# Nanobody interface on a cyanobacterial GNAT acetyltransferase

The most distinctive residue of this site is a lysine on a helix, a positive charge with an oily methionine close by. A short basic loop leads into that helix, and hydrophobic strands lie alongside. The target is an acetyltransferase of the GNAT family from Cyanophyceae, and the sequence used may be only one domain of it. In this family, the loop before such a helix commonly helps to hold acetyl-CoA. The binder is a nanobody.

Target sequence: MQVTLASLEDLDEVSRLFDQYRVFYNQSSDLDAATKFLQERFQNQDSTVLIARDCDRVVGFTQLYPSFSSVSMKRVWILNDLFVDALYRKQGIAKLLMNAAEQSDLF

Starting nanobody: QVQLVESGGGLVQSGDSLRLSCTASGRTSDFYSMGWYRQAPGKRRELVADIFIDDYIDYADSVKGRFTISRDNTKDTVYLQMNSLKPEDTAVYYCNARTPNGREDYWGKGTQVTVSS

Predicted complex (target, then binder):
Amino acid sequence: MQVTLASLEDLDEVSRLFDQYRVFYNQSSDLDAATKFLQERFQNQDSTVLIARDCDRVVGFTQLYPSFSSVSMKRVWILNDLFVDALYRKQGIAKLLMNAAEQSDLF
Amino acid sequence: QVQLVESGGGLVQSGDSLRLSCTASGRTSDFYSMGWYRQAPGKRRELVADIFIDDYIDYADSVKGRFTISRDNTKDTVYLQMNSLKPEDTAVYYCNARTPNGREDYWGKGTQVTVSS
Repeated sequence: MQVTLASLEDLDEVSRLFDQYRVFYNQSSDLDAATKFLQERFQNQDSTVLIARDCDRVVGFTQLYPSFSSVSMKRVWILNDLFVDALYRKQGIAKLLMNAAEQSDLF
Repeated sequence: QVQLVESGGGLVQSGDSLRLSCTASGRTSDFYSMGWYRQAPGKRRELVADIFIDDYIDYADSVKGRFTISRDNTKDTVYLQMNSLKPEDTAVYYCNARTPNGREDYWGKGTQVTVSS
């Protein structure tokens, strides 16, 4: 199982999980809106998405938004979203995604 | 502000069981993980058990098969069931919670567990 940086090629698969993530947090399912939102993030380069993949299937993602730290006077990344496919829970995928984000210096 | 409150510590005999609980208050988002660490006198704080947002559970090797971590449905309370206690389990047990961004790492005050032979 590998963690990679998502691109527009991953849009449909990430959008599927992002819609499920929103439903988990008590929003209505709206795949078209989820896809449009993520497409804008990729096109504008105003988020970073890491994905966990089991063979050809995207099974988890994390999305980080850019921000700033006034104390350190530096750009920082806020891990805003983390979600694992319900069928792939209990396998350490959230830990894998978090470790990947930390090693990329996005924290 | 997040606060973690432990309960359930005490003095027990070798072979006994004990159940710790930790309740979080004041959180504004889900934790990435909640769990238990312990520190014996003169030793470094070590992981005991951790439960992650995706329900993955990580145990220290020294407690596998004896200790069980669980979490209530609201994810505000984590429990540690400690069976077959040994004198080497004697330590202060600290509840820990972490947010996803890694900037906020919260600790309880700790609860003493003492296991006599």

Both chains are numbered sequentially as shown. The lysine is K95, the methionine is M98, and the loop is R89 to G92. Both the structures and the shifts in binding described here were computed by a structure prediction model, from its own scoring of each interface; nothing was measured.

In the starting model, the binder's CDR2 covered the loop and the start of the helix, using F52, D54, D55, Y56 and D58. In CDR1, D30 hydrogen-bonded to the target's Y25 and Y32 packed on M98. In CDR3, R103 lay against V76.

## The K90–A94 turn and nearby CDR1 contacts

The first mutant carried D54M in CDR2. With this swap, the binder likely ranked far below the best design so far, which stayed unchanged. D54 had packed on the target's V84 and A94, its side chain had hydrogen-bonded to the backbone of I93 and A94, and its own backbone had bonded with that of K90. The model could not place M54 with confidence. A plausible reason is that methionine has no charge or polar group to replace the aspartate's hydrogen bonds.

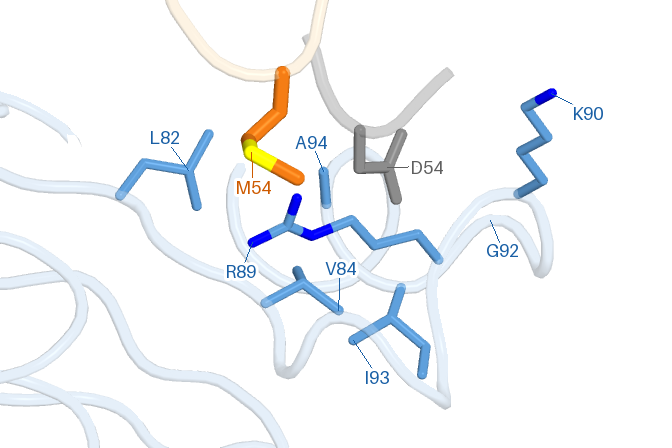
D54M in the binder, with the old side chain in gray, the new one in orange, and target residues including K90, I93 and A94 in blue. Throughout, dashed lines are the polar contacts of just the one model drawn; some don't hold up in repeat predictions, and the text doesn't count them.

The next mutant tested D30Y in CDR1. Applied to this binder, the swap was predicted to be about neutral for binding the target, and D30 was kept. The aspartate's hydrogen bond to the target's Y25 gave way to packing on Y25 and a hydrogen bond to Y21, while the binder's Y32 gained a side-chain bond to the backbone of N80. One set of contacts may simply have stood in for the other.

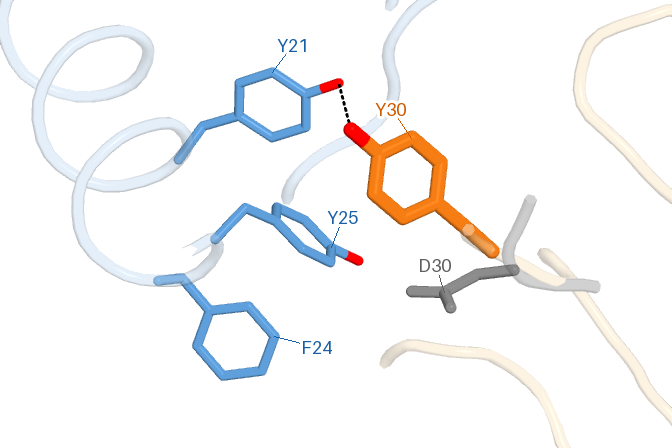
D30Y in the binder, beside the target's Y21, F24 and Y25.

Y32F/D54Q changed CDR1 and CDR2 together. This binder was predicted to engage the target far less tightly than the best design so far, so neither swap was kept. Y32 had packed on the target's M98, and D54 had held the turn from K90 to A94. Neither new side chain was placed reliably. Glutamine is polar but longer and uncharged, which may suit the turn poorly, though this pair cannot show how much each swap contributed.

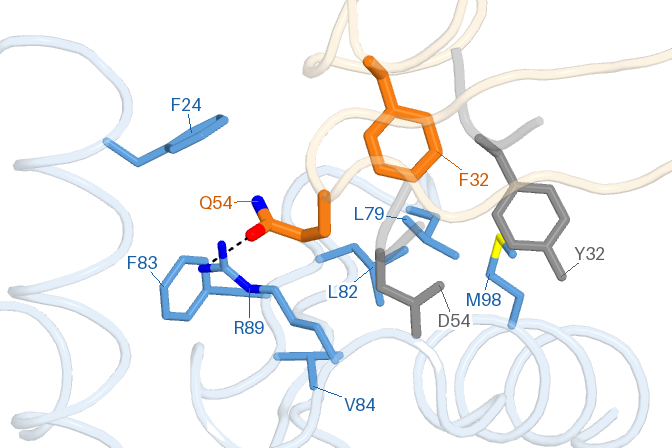
Y32F and D54Q in the binder, with target residues including L82, V84, R89 and M98.

## CDR2 across the loop and helix

Another double mutant joined Y56F in CDR2 to N101G in CDR3. Per the model, binding after Y56F/N101G moved upward relative to the best design so far, and both swaps were carried forward. F56 kept the tyrosine's packing on the target's K90, Q91 and G92. N101 had made only slight contact with L79, whereas G101 formed a backbone-to-backbone hydrogen bond with it. Y32 also gained a side-chain bond to the backbone of N80. Losing the tyrosine's hydroxyl evidently cost no listed contact, but the gain cannot be assigned to either swap.

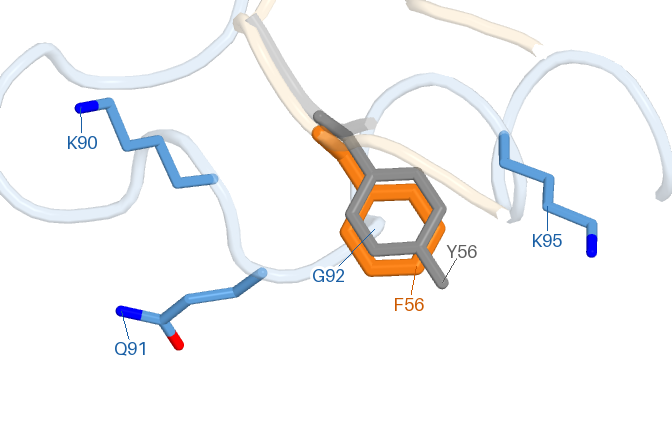
Y56F in the binder, near the target's K90, Q91, G92 and K95.

D54E then returned to the aspartate in CDR2. Predicted outcome: a large loss of affinity, so D54 stayed. The aspartate's bonds to the K90–A94 turn were the same as before, and the model gave no dependable position for E54. Glutamate keeps the negative charge but is longer, so the likely inference is that length matters here as well as charge.

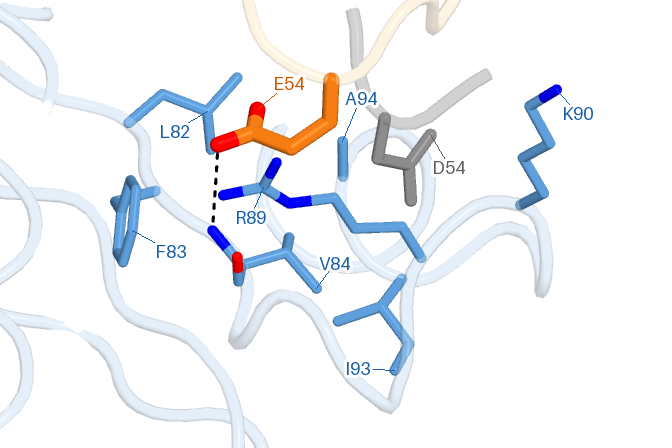
D54E in the binder, with target residues including R89, K90, I93 and A94.

D58A removed an acid at the far end of CDR2. With it, the binder likely ranked far below the best design so far, and D58 was retained. D58 had formed a salt bridge with the target's K95, while the alanine's placement was too uncertain to interpret. Alanine has no charge to offer the lysine, which probably accounts for much of the drop.

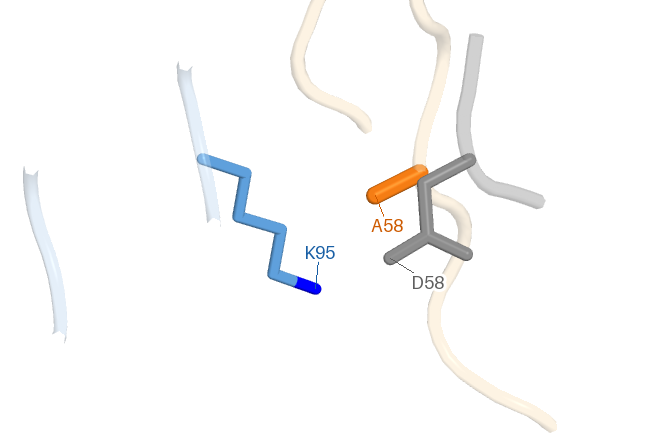
D58A in the binder, opposite the target's K95.

F52N replaced an aromatic residue of CDR2 with a small polar one. The swap was predicted to be strongly detrimental to binding the target, and F52 was kept. By this stage F52 packed on both K95 and M98 of the target's helix. N52 had no reliable modelled position. Asparagine offers much less hydrophobic surface, a likely handicap beside the methionine.

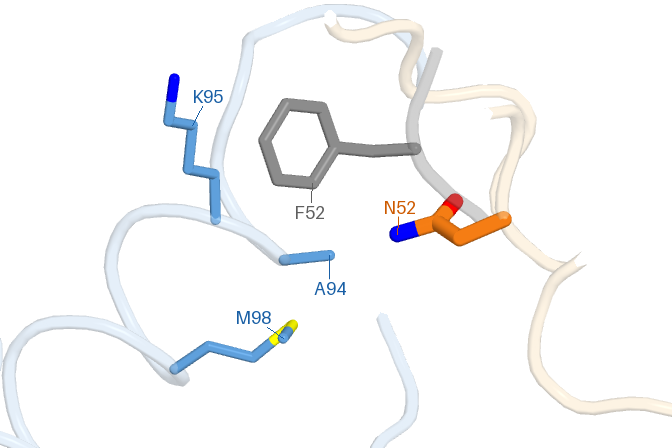
F52N in the binder, near the target's A94, K95 and M98.

## From the M98 side to F24 and V84

Y32I went back to CDR1. The mutant was predicted to engage the target less tightly than the best design so far, and Y32 remained. The tyrosine had packed on the target's L79, L82 and M98, with side-chain hydrogen bonds to the backbone of N80 and L82. I32 kept only the packing on L79 and M98. Elsewhere, the binder's P100 gained contact with L79, but D30 lost its hydrogen bond to Y25. Isoleucine cannot hydrogen-bond through its side chain, and the lost contact with L82 may also have counted.

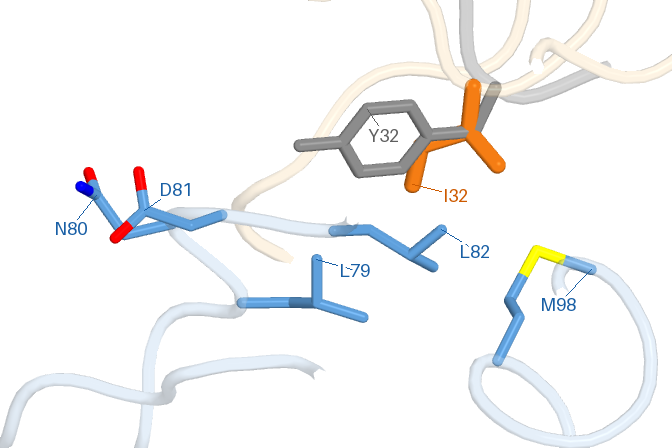
Y32I in the binder, with the target's L79, N80, D81, L82 and M98.

F56A trimmed the CDR2 ring that lay over the loop. Per the model, binding moved downward relative to the best design so far, so F56 was kept. The phenylalanine had packed on the target's K90, Q91 and G92, and A56 reached only K90. The simplest inference is size, since alanine is too small to cover the same stretch of loop.

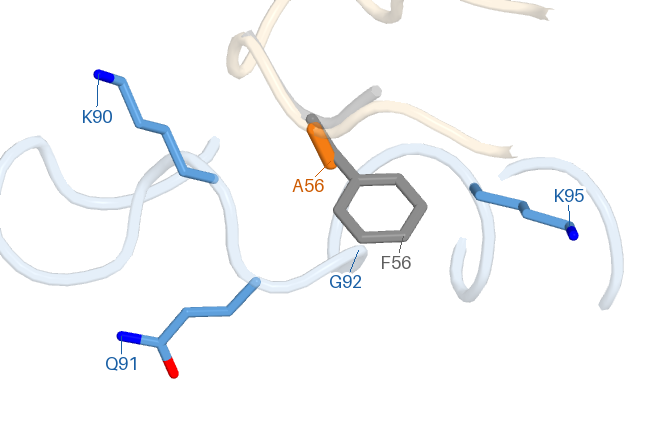
F56A in the binder, above the target's K90, Q91, G92 and K95.

I53W enlarged a CDR2 residue facing the target's strands. Predicted outcome: a gain of affinity, and W53 joined the best design so far. I53 had made only slight contact with the target's Y25, L82 and A94. W53 packed on F24, F83, V84 and R89 and hydrogen-bonded to Y25. A large aromatic side chain that also carries a polar NH group probably suits this mixed surface better than isoleucine.

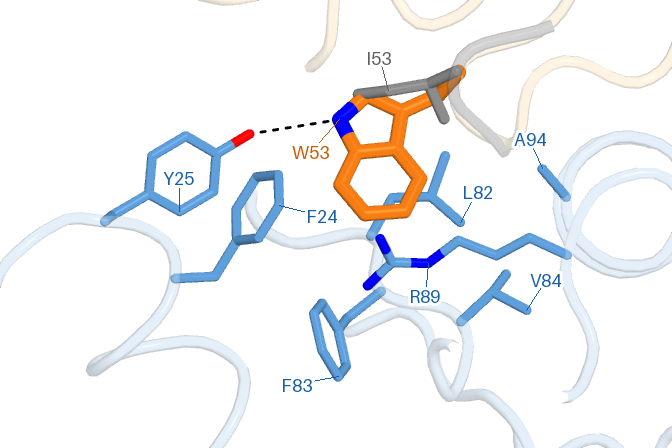
I53W in the binder, with target residues including F24, Y25, F83, V84 and R89.

W53L/D58E altered two CDR2 positions at once. With this pair, the binder likely ranked far below the best design so far, and W53 and D58 both stayed. L53 packed on the target's L82 but lost the tryptophan's contacts with F24, Y25, F83, V84 and R89. E58 kept the salt bridge with K95 and also packed on it. D30 no longer packed on Y25, nor D54 on R89. The smaller leucine is a plausible cause, but the longer acid could have contributed too.

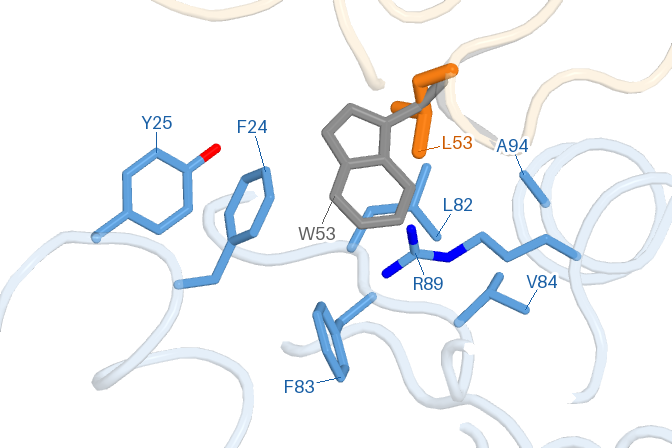
W53L in the binder, with target residues including F24, Y25, L82, V84 and R89.

## CDR1 and CDR3 along the strands

Y32L placed a different aliphatic residue in CDR1, now with W53 present. The swap was predicted to be beneficial for binding the target, and L32 was carried forward. In this background Y32 had packed on the target's L82 and M98, without the earlier hydrogen bonds. L32 kept both contacts and added L79, and the binder's R103 gained packing on I78. Leucine probably suits this oily patch because it reaches L82, which isoleucine had not, although the two were tried in different backgrounds.

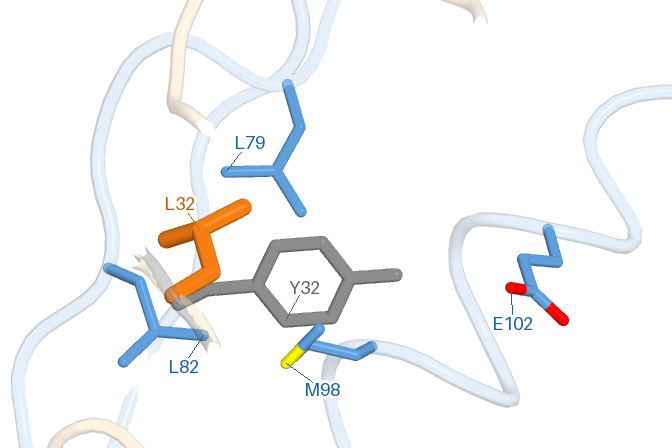
Y32L in the binder, near the target's L79, L82, M98 and E102.

S33T added a methyl group next door. The mutant was predicted to engage the target about as tightly as the best design so far, so S33 was kept. S33 had made little contact with the target's M98, while T33 packed on it. At the same time D30 lost its hydrogen bond to Y25, which may have offset the extra packing.

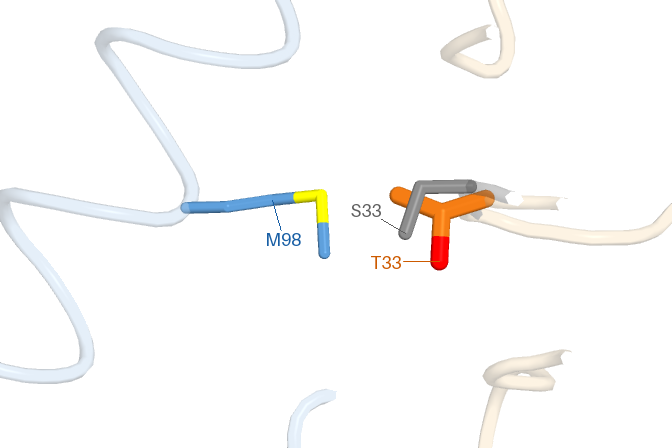
S33T in the binder, beside the target's M98.

D30Y was then tried again in the improved background. Per the model, binding moved neither clearly up nor down relative to the best design so far, and D30 stayed. The aspartate had packed on and hydrogen-bonded to the target's Y25. Y30 packed on Y21 and Y25, hydrogen-bonded to Y21, and formed a side-chain bond to the backbone of L82. Once more the tyrosine found other partners, with no clear net benefit.

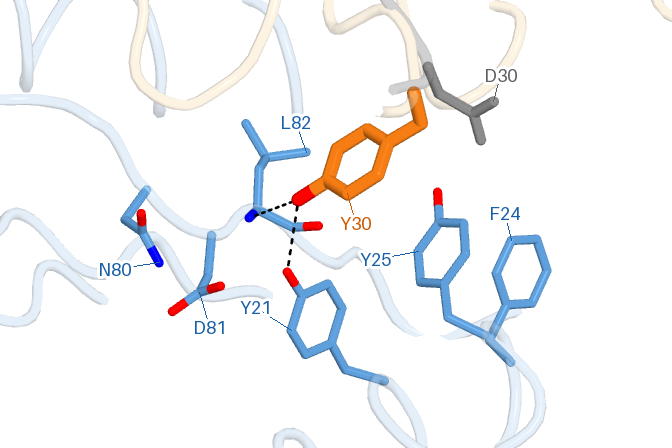
D30Y in the binder, with target residues including Y21, Y25 and L82.

D30E kept the acid at that position but lengthened it. Predicted outcome: no clear change in affinity, and D30 was retained. E30 still packed on the target's Y25 but lost the hydrogen bond. That bond therefore seems to carry little weight in the model.

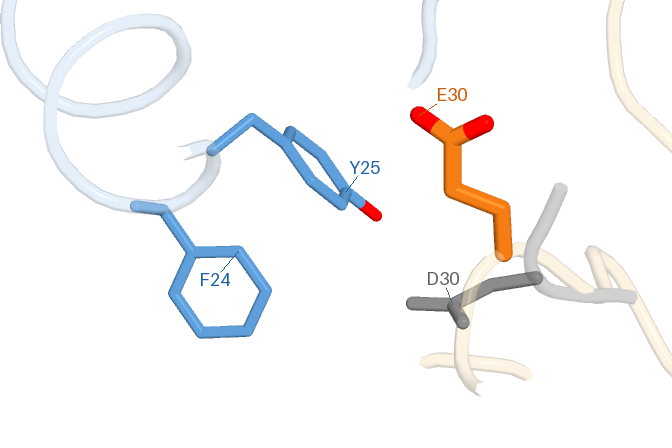
D30E in the binder, near the target's F24 and Y25.

G101R put a long, charged side chain into CDR3. With it, the binder likely ranked alongside the best design so far, and G101 was kept. R101 preserved the backbone hydrogen bond with the target's L79, packed on I78 and N80, and added a side-chain bond to the backbone of N80. The contacts do not explain why these additions brought no predicted gain.

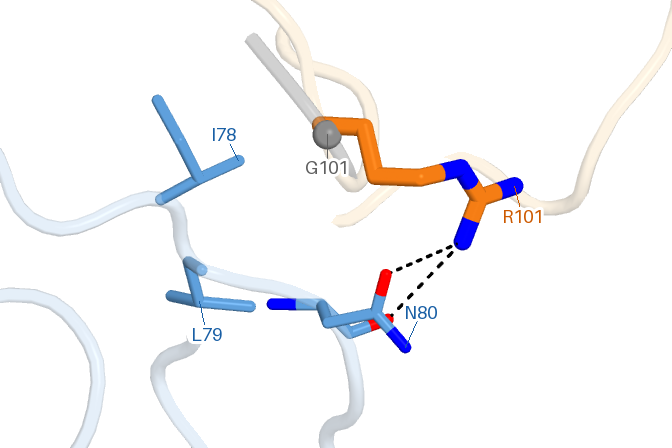
G101R in the binder, with the target's I78, L79 and N80.

## The resulting interface

The overall best design carried Y32L, I53W, Y56F and N101G. It was predicted to bind far better than the starting nanobody, with a confidently modelled interface.

Final nanobody: QVQLVESGGGLVQSGDSLRLSCTASGRTSDFLSMGWYRQAPGKRRELVADIFWDDFIDYADSVKGRFTISRDNTKDTVYLQMNSLKPEDTAVYYCNARTPGGREDYWGKGTQVTVSS

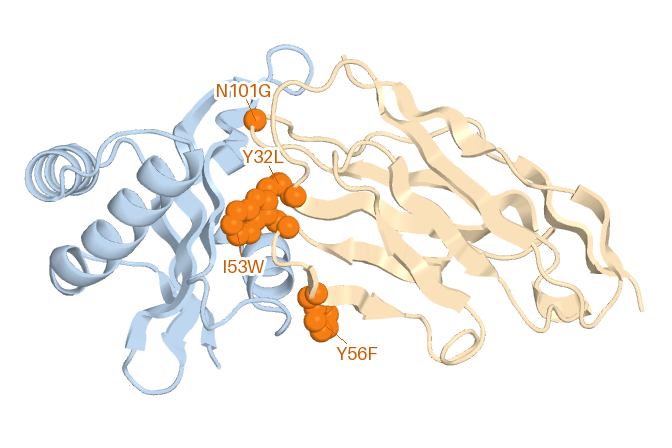
The whole final complex, with the target in pale blue, the binder in pale orange, and the side chains that differ from the start as orange spheres.

## What this target wants from a binder

The predictions favor a CDR2 that does most of the work. At position 54 they favor aspartate, a short acid that can bond to the backbone at the start of the target's helix. Methionine and the longer glutamate each fared far worse alone, and glutamine did so alongside Y32F. At 58 they favor an acid facing K95: alanine was strongly disfavored, while glutamate kept the salt bridge but was tried only with W53L, so its own effect is unknown.

Around these acids, the predictions favor broad aromatic side chains. Phenylalanine at 52 suits K95 and M98 better than asparagine does, and phenylalanine at 56 covers the K90–G92 loop better than alanine. Tryptophan at 53 improved on isoleucine by reaching F24, Y25 and V84; leucine there looked poor, though only in a double swap.

At position 32, the predictions favor leucine against L79, L82 and M98 once W53 is present. Isoleucine fell short in the earlier background, so shape seems to matter as well as oiliness. Positions 30 and 33 tolerated the swaps tried. At 101, glycine and arginine scored about alike, and both kept the backbone bond to L79; whether glycine itself improved on asparagine remains open, because it arrived together with Y56F.

The main things to avoid are lengthening or neutralizing the acid at 54, removing the charge at 58, and shrinking the aromatic residues over the loop and helix. Extra contacts alone are a weak guide, since several swaps at the edge of the interface gained them without any clear predicted benefit.